Side-chain swaps in a nanobody against a Streptomyces STAS domain-containing protein

The target, a STAS domain-containing protein from Streptomyces: MELRLIDRSDDLVVAALPDDVDLFTSSDVRAAGERLLDEGCRYLVLAASPDLFIDSSGLTVLLTFWHRLNDTGGALVLAVPDEHLRWRMNILGLDSVLPITVTLDEAVTRAHRLRDTPQRPEQPVRRIRDAEGA

The starting binder, a nanobody of 119 residues: EVQLVESGGGLVQAGGSLRLSCAASGFTVSTAPMGWYRQAPGKQRVVVASIFRLSFTIYPDSVKGRFTISRDNAKNTVYLQMNSLKPEDTAVYYCAKLQPLEEPGYNHWGQGTQVTVSS

Co-folded model of the target and the binder:
Amino acid sequence: MELRLIDRSDDLVVAALPDDVDLFTSSDVRAAGERLLDEGCRYLVLAASPDLFIDSSGLTVLLTFWHRLNDTGGALVLAVPDEHLRWRMNILGLDSVLPITVTLDEAVTRAHRLRDTPQRPEQPVRRIRDAEGA
Amino acid sequence: EVQLVESGGGLVQAGGSLRLSCAASGFTVSTAPMGWYRQAPGKQRVVVASIFRLSFTIYPDSVKGRFTISRDNAKNTVYLQMNSLKPEDTAVYYCAKLQPLEEPGYNHWGQGTQVTVSS
């Protein structure tokens, strides 16, 4: 309900965020996104309007989507046209885990590239102390 | 090479507290997003805390208010303070260095430390 589906191609979904993703709305946005993930979405593109307001509750929801998508080998990509919001996300380091583009077309292109590129295996848990053993 | 070594797990009664430690080497914890994850038997590994720059922290609702992630940059160590523990918190807990999707590979993980909460 709080995400508007724009397009779906197999396991890649493009949806629009509401204009406010904050303490009041974040639980509905979370439920909608988790439904998409439960239905098989592996690559999620979320489009923000130029007027998006998002607080720490909303950022938590986005990072929760990111965690679930990463655990299945997928990705979350954001299209954020607002330069100030992109700067705030960069200052906080969120773009280290959330690919962020200016336009929706760029975000969709990024998501397809990520789907088409093989991912490297995660480091095994058993590889503790390799640096100490040199 | 990045290494992460978790410690501080153990058996604790419900309502108790534990502090997990994650000693990092091969990078500086203050400059990298870091996280704590947990995995209960038969379940997927899930995030329970993340810390970003300027100490921006994210918690899922299941642990918000009970768990606190922090770091000590002088010791290059990340902590998870777990209070008001419940039996459903029983899991192997992992420290992670979070990595951008555009770099090859996934998060770097430690070996994990077992937390068991008895009723």

Numbering runs sequentially along each chain and follows no antibody scheme. At the start, the binder's CDR2 loop covers a hydrophobic patch formed by target Leu59, Leu63, Leu92, Leu94 and Val97, while CDR3 reaches target Trp66, Ser96, Pro99 and Arg110. All structures and binding outcomes here are computed predictions, not measurements. Each step alters the best design so far, called the parent.

Step 1 combines Arg53Leu in CDR2 with Gly105Asn in CDR3. Binder Arg53 hydrogen-bonds to the target backbone at Asn90 and Leu92, while Gly105 grazes target Arg120. Does the variant hold on as well as before? No, its predicted hold is far weaker. The binder shifts, and neither new residue keeps a stable contact. Losing the arginine's bonds may explain this, though the swaps are not tested separately.

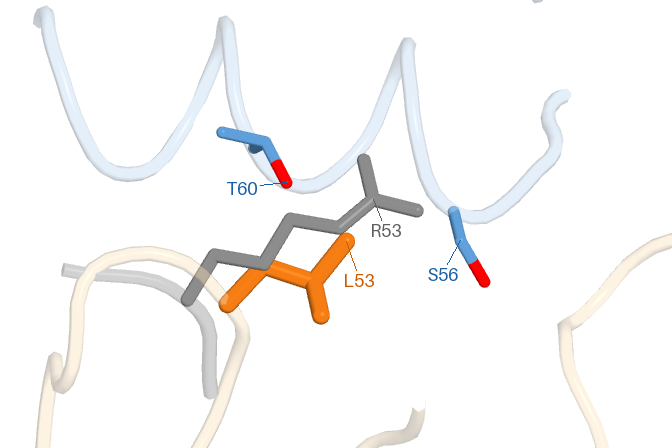
Arg53Leu near target Ser56 and Thr60, with the old binder laid onto the new pose, the old side chain gray, the new one orange and target residues blue. Here and below, any dashes link polar atoms that lie close in one sampled model; a bond that most other predictions lack is treated as absent in the text.

Step 2 pairs Phe52His with Glu102Thr. Binder Phe52 rests against target Leu63, Leu94 and Val97, and binder Glu102 forms a salt bridge with target Arg110. Does the pair strengthen binding? No, predicted binding gets much weaker. No reliable bound arrangement emerges, plausibly because a polar ring suits the hydrophobic patch poorly and threonine cannot form the salt bridge.

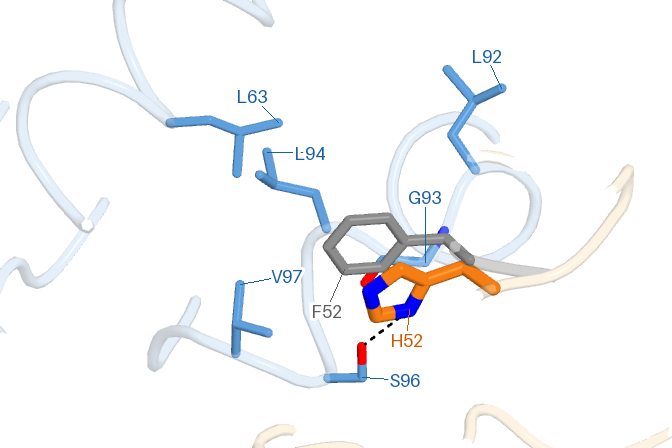
Phe52His among target Leu63, Leu92, Leu94 and Val97.

Consider step 3, Arg53Tyr alone, at the residue bonded to target Asn90 and Leu92. Does it raise, lower or preserve binding? It lowers predicted binding. The binder sits differently, with the tyrosine against target Ser56. A rigid ring probably cannot reproduce arginine's flexible reach to the target backbone.

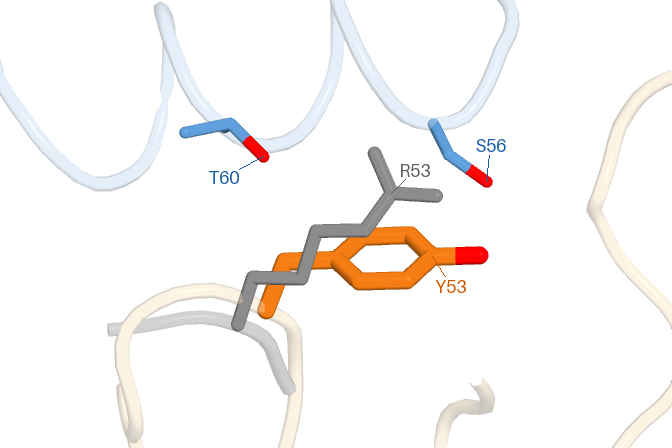
Arg53Tyr near target Ser56 and Thr60, with the old binder laid onto the new pose.

Step 4, Pro100Thr, replaces a CDR3 proline lying against target Ser96. Is it affinity-enhancing, affinity-reducing or neutral? It is predicted to enhance affinity, and becomes the parent. The threonine only brushes target Ser96 and Val97, but the binder shifts: its Leu101 gains a backbone hydrogen bond with target Ser96, and its Gln99 meets target Asn70. A freer loop may settle better, outweighing the lost contact with target Ala75 and salt bridge to target Arg110.

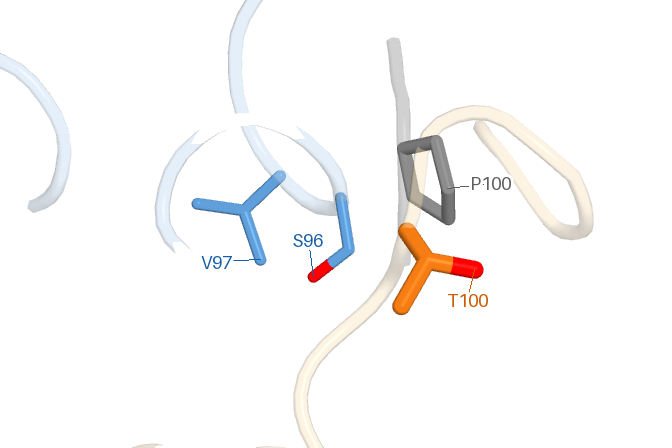
Pro100Thr beside target Ser96 and Val97.

Step 5 makes Leu101Tyr and Tyr106Leu in CDR3. Binder Leu101 lies along target Ser96 through Pro99, and binder Tyr106 touches target Arg120 and Pro124. Does the variant grip as well as its parent? No, it is predicted to hold less well. Tyr101 keeps the backbone bond to target Ser96 and adds a hydrogen bond to the backbone of target Asp95, while Leu106 meets target Arg120 through Glu122. These contacts do not explain the decline.

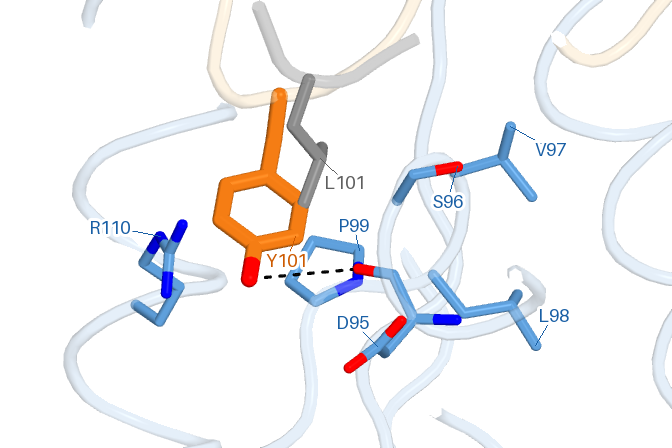
Leu101Tyr beside target Asp95 through Pro99 and Arg110.

Step 6 brings Phe52Met and Leu54Tyr to CDR2. The phenylalanine touches target Leu63, Leu94 and Val97, and the leucine touches target Ile91 and Leu92. Do the swaps strengthen binding? No, modelled binding weakens. Met52 retains only target Leu94, Tyr54 meets target Leu92 and Gly93, and binder Arg53 loses its hydrogen bonds as the pose shifts. Those losses likely outweigh a new salt bridge from binder Arg45 to target Asp71.

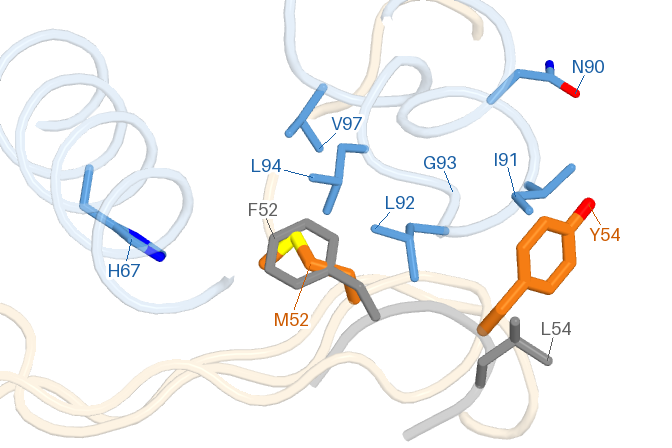
Phe52Met and Leu54Tyr with target His67, Asn90 through Leu94, and Val97.

Consider step 7, Leu101Gly with Gly105Asn. The leucine lines target Ser96 through Pro99, while the old glycine skims target Arg120 and Gln123. Does binding rise, fall or hold? It falls in the prediction. Gly101 merely grazes target Leu114, and Asn105 target Glu122. The salt bridge to target Arg110 returns, but apparently cannot make up for the lost packing and backbone bond at binder position 101.

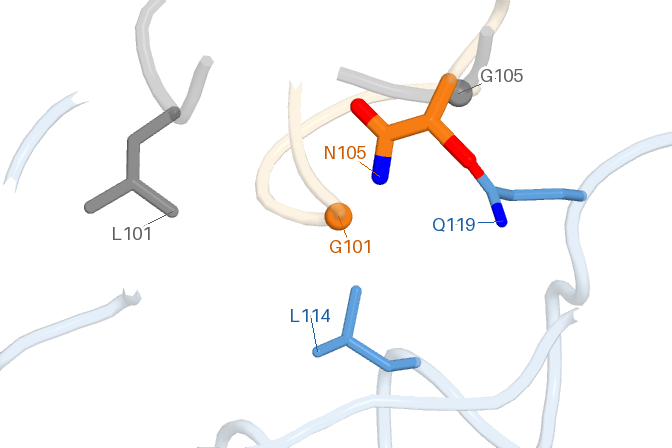
Leu101Gly and Gly105Asn near target Leu114 and Gln119, with the old binder laid onto the new pose.

Step 8 joins Arg53Ser, at the residue bonded to target Asn90 and Leu92, with Leu101Arg, along target Ser96 through Pro99. How should its effect on affinity be classified? As strongly reducing, by prediction. Ser53 keeps the backbone bond to target Leu92 but loses Asn90. Arg101 bonds to the backbone of target Asp95, yet brings its positive charge near target Arg110. Both the missing bond and repulsion could contribute.

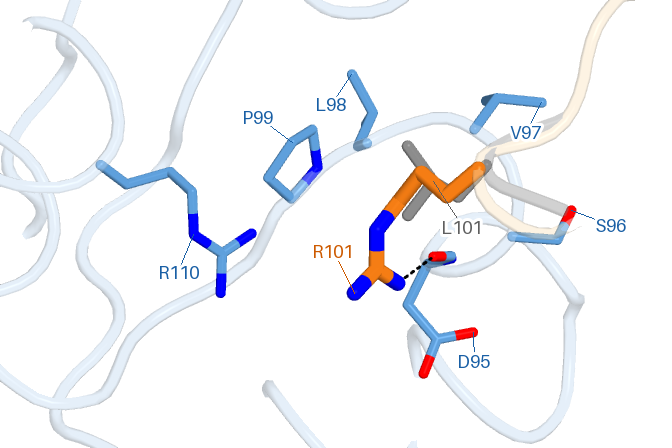
Leu101Arg beside target Asp95 through Pro99 and Arg110.

Step 9 is Arg53Trp. In this parent, the arginine contacts target Asn90 through Gly93. Does the variant hold on as well as before? No, its computed hold is far weaker. The binder adopts another pose, with tryptophan against target Ser56 and Leu59, suggesting that bulk cannot substitute for arginine's hydrogen bonding.

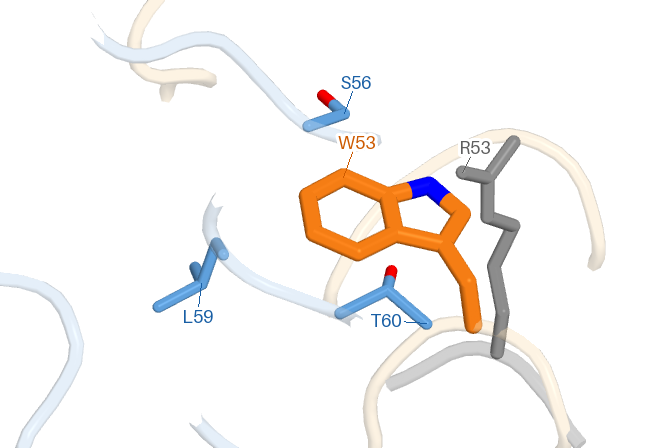
Arg53Trp near target Ser56, Leu59 and Thr60, with the old binder laid onto the new pose.

Step 10, Arg53Phe, replaces the same arginine beside target Asn90 through Gly93. Does it strengthen binding? No, predicted binding drops steeply. The pose again differs, with the ring against target Ser56. Phenylalanine's side chain has no hydrogen-bond donor, which probably makes it a poor partner for exposed backbone carbonyls.

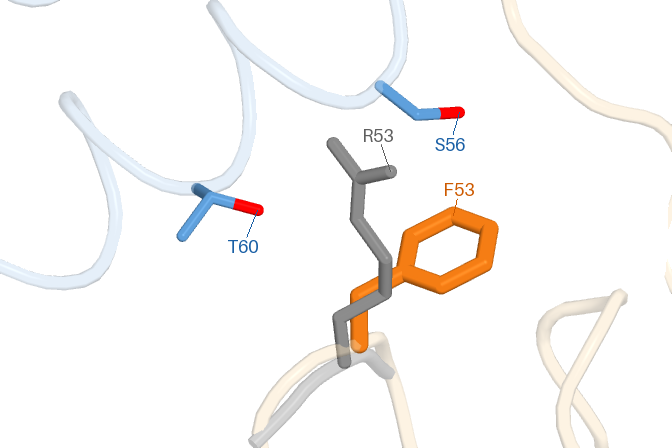
Arg53Phe near target Ser56 and Thr60, with the old binder laid onto the new pose.

Consider step 11, Gln99Pro, at a CDR3 glutamine that hydrogen-bonds to target Asn70. Does it raise, lower or preserve binding? It raises predicted binding and is carried forward. The proline nestles against target Trp66 and Asn70. As the pose shifts, binder Asn107 takes up hydrogen bonding to that asparagine, and the backbone of binder Gly105 bonds to target Arg120. Proline may both stiffen the loop and offer the tryptophan a nonpolar face.

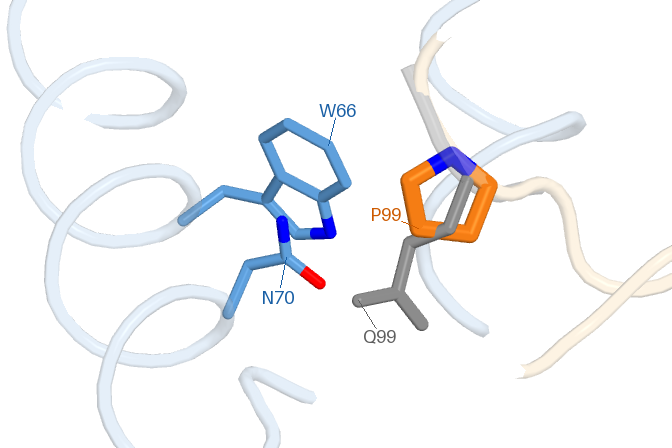
Gln99Pro beside target Trp66 and Asn70.

Step 12 combines Phe52Tyr and Arg53Asn. The phenylalanine now touches target Leu63 and Val97, and the arginine still bonds to target Asn90 and Leu92. Is the pair affinity-enhancing, affinity-reducing or neutral? It is predicted to reduce affinity greatly. Tyr52 keeps its neighbours and adds a hydrogen bond to target His67, while Asn53 retains target Leu92 but loses Asn90. Asparagine is probably too short, though the tyrosine may also carry a cost.

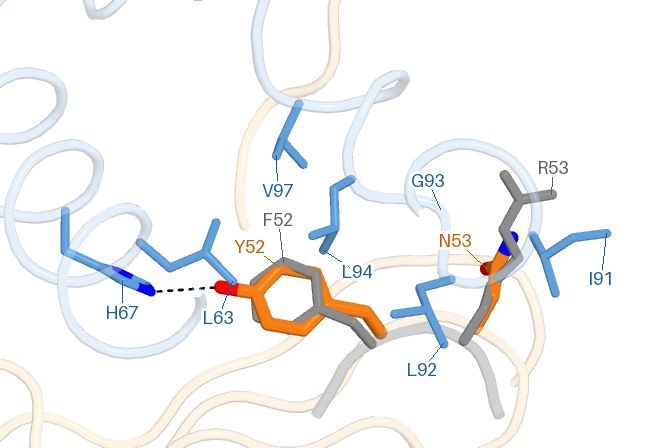
Arg53Asn and Phe52Tyr among target Leu63, His67, Leu92 and Val97.

Step 13, Arg53Asp, reverses the charge of the residue bonded to target Asn90 and Leu92. Does the binder keep its grip? No, it is expected to hold far less well. It sits differently, with the aspartate scarcely reaching target Ser56 and Thr60. A short, negative side chain is likely ill suited to backbone carbonyl oxygens.

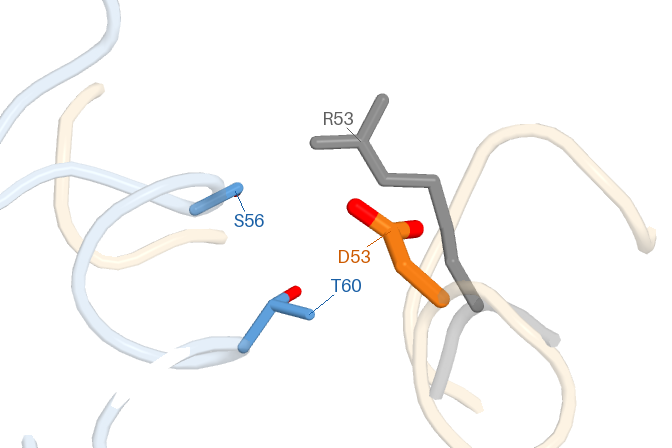
Arg53Asp near target Ser56 and Thr60, with the old binder laid onto the new pose.

Step 14 couples Arg53Tyr with Tyr106Trp, replacing the arginine at target Asn90 and Leu92 and a tyrosine against target Arg120. Does this strengthen binding? No, computed binding is much weaker. The binder cannot be placed with confidence, so its new contacts are unknown. The decline fits that of Arg53Tyr alone, but the tryptophan's share is unclear.

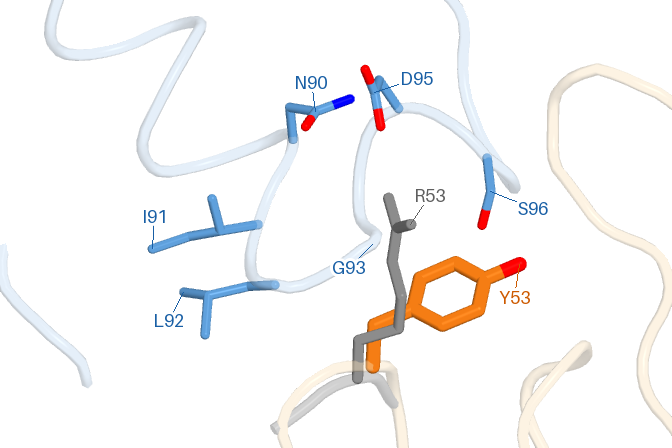
Arg53Tyr near target Asn90 through Gly93, with the variant laid onto the earlier design's pose.

Consider step 15, Ser50Gln, where a small CDR2 serine hydrogen-bonds to target His67. Does binding rise, fall or hold? Predicted binding falls sharply. Glutamine touches the histidine without bonding to it, and binder Phe56, Leu98 and Pro99 lose contact with target Leu92, His67 and Asn70, respectively. The longer side chain probably crowds a tight space.

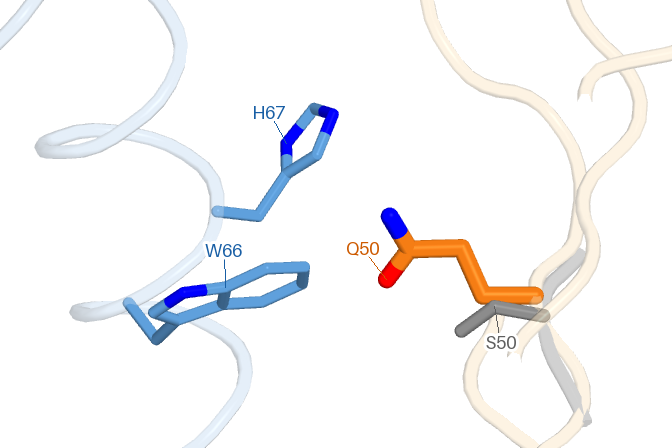
Ser50Gln beside target Trp66 and His67.

Step 16 is Phe52Lys, at the ring lying against target Leu63 and Val97. How should this variant be classified? As strongly affinity-reducing in the prediction. No dependable pose is found, and a likely reason is the cost of burying a charge against hydrophobic side chains.

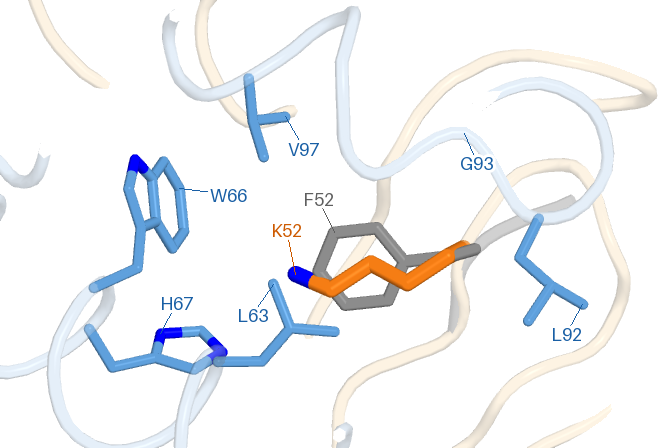
Phe52Lys near target Leu63, Trp66, His67 and Val97, with the variant laid onto the earlier design's pose.

Step 17 makes Ile58Val in CDR2 and Leu101Pro in CDR3. The isoleucine touches target Thr60 and Leu63, while the leucine bonds through its backbone to target Ser96 and lines Val97 through Pro99. Does the variant hold on as well as before? Yes, and its predicted hold is even better, so both swaps stay. Val58 keeps the same partners. Pro101 cannot donate the backbone bond but fits along target Ser96 through Pro99, and binder Glu102 regains its salt bridge to target Arg110. A better-shaped loop may be responsible, though neither swap can be credited alone.

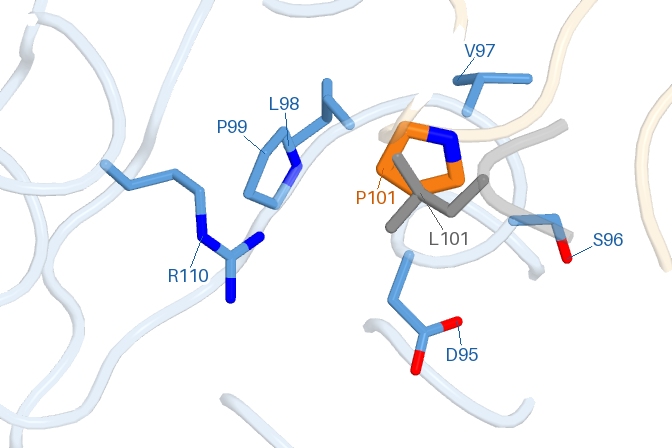
Leu101Pro beside target Asp95 through Pro99 and Arg110.

The best design carries Ile58Val, Gln99Pro, Pro100Thr and Leu101Pro, and is predicted to bind far better than the start: EVQLVESGGGLVQAGGSLRLSCAASGFTVSTAPMGWYRQAPGKQRVVVASIFRLSFTVYPDSVKGRFTISRDNAKNTVYLQMNSLKPEDTAVYYCAKLPTPEEPGYNHWGQGTQVTVSS

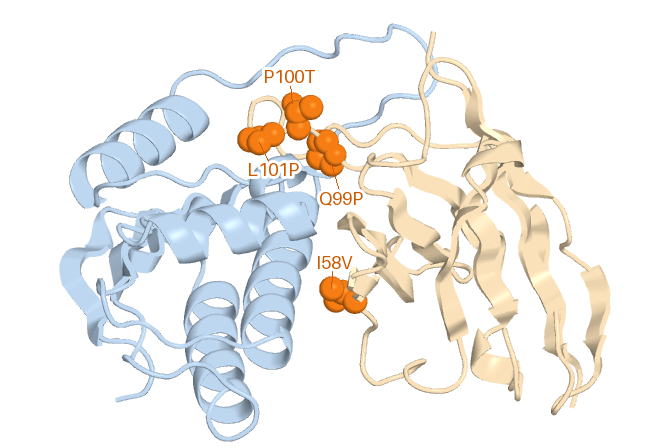
The whole final complex, with the target pale blue, the binder pale orange and the side chains that differ from the start as orange spheres.

What does this target want from a binder? In CDR2, the predictions favor arginine at 53, long enough to donate a hydrogen bond to the backbone of target Asn90. They also favor phenylalanine at 52 against target Leu63 and Val97, and a small serine at 50 bonded to target His67. Binder Leu54, Phe56 and Val58 cover more of the hydrophobic patch.

In CDR3, the predictions favor proline at 99 against target Trp66, threonine at 100, and a nonpolar residue at 101 along target Ser96 through Pro99, with binder Glu102 facing target Arg110. Loop shape seems to matter more here than any single bond. They disfavor aromatic or acidic residues at binder position 53, lysine at 52 and glutamine at 50. Paired swaps add more tentative warnings against the other replacements tried at 52 and 53, and against glycine, tyrosine or arginine at 101.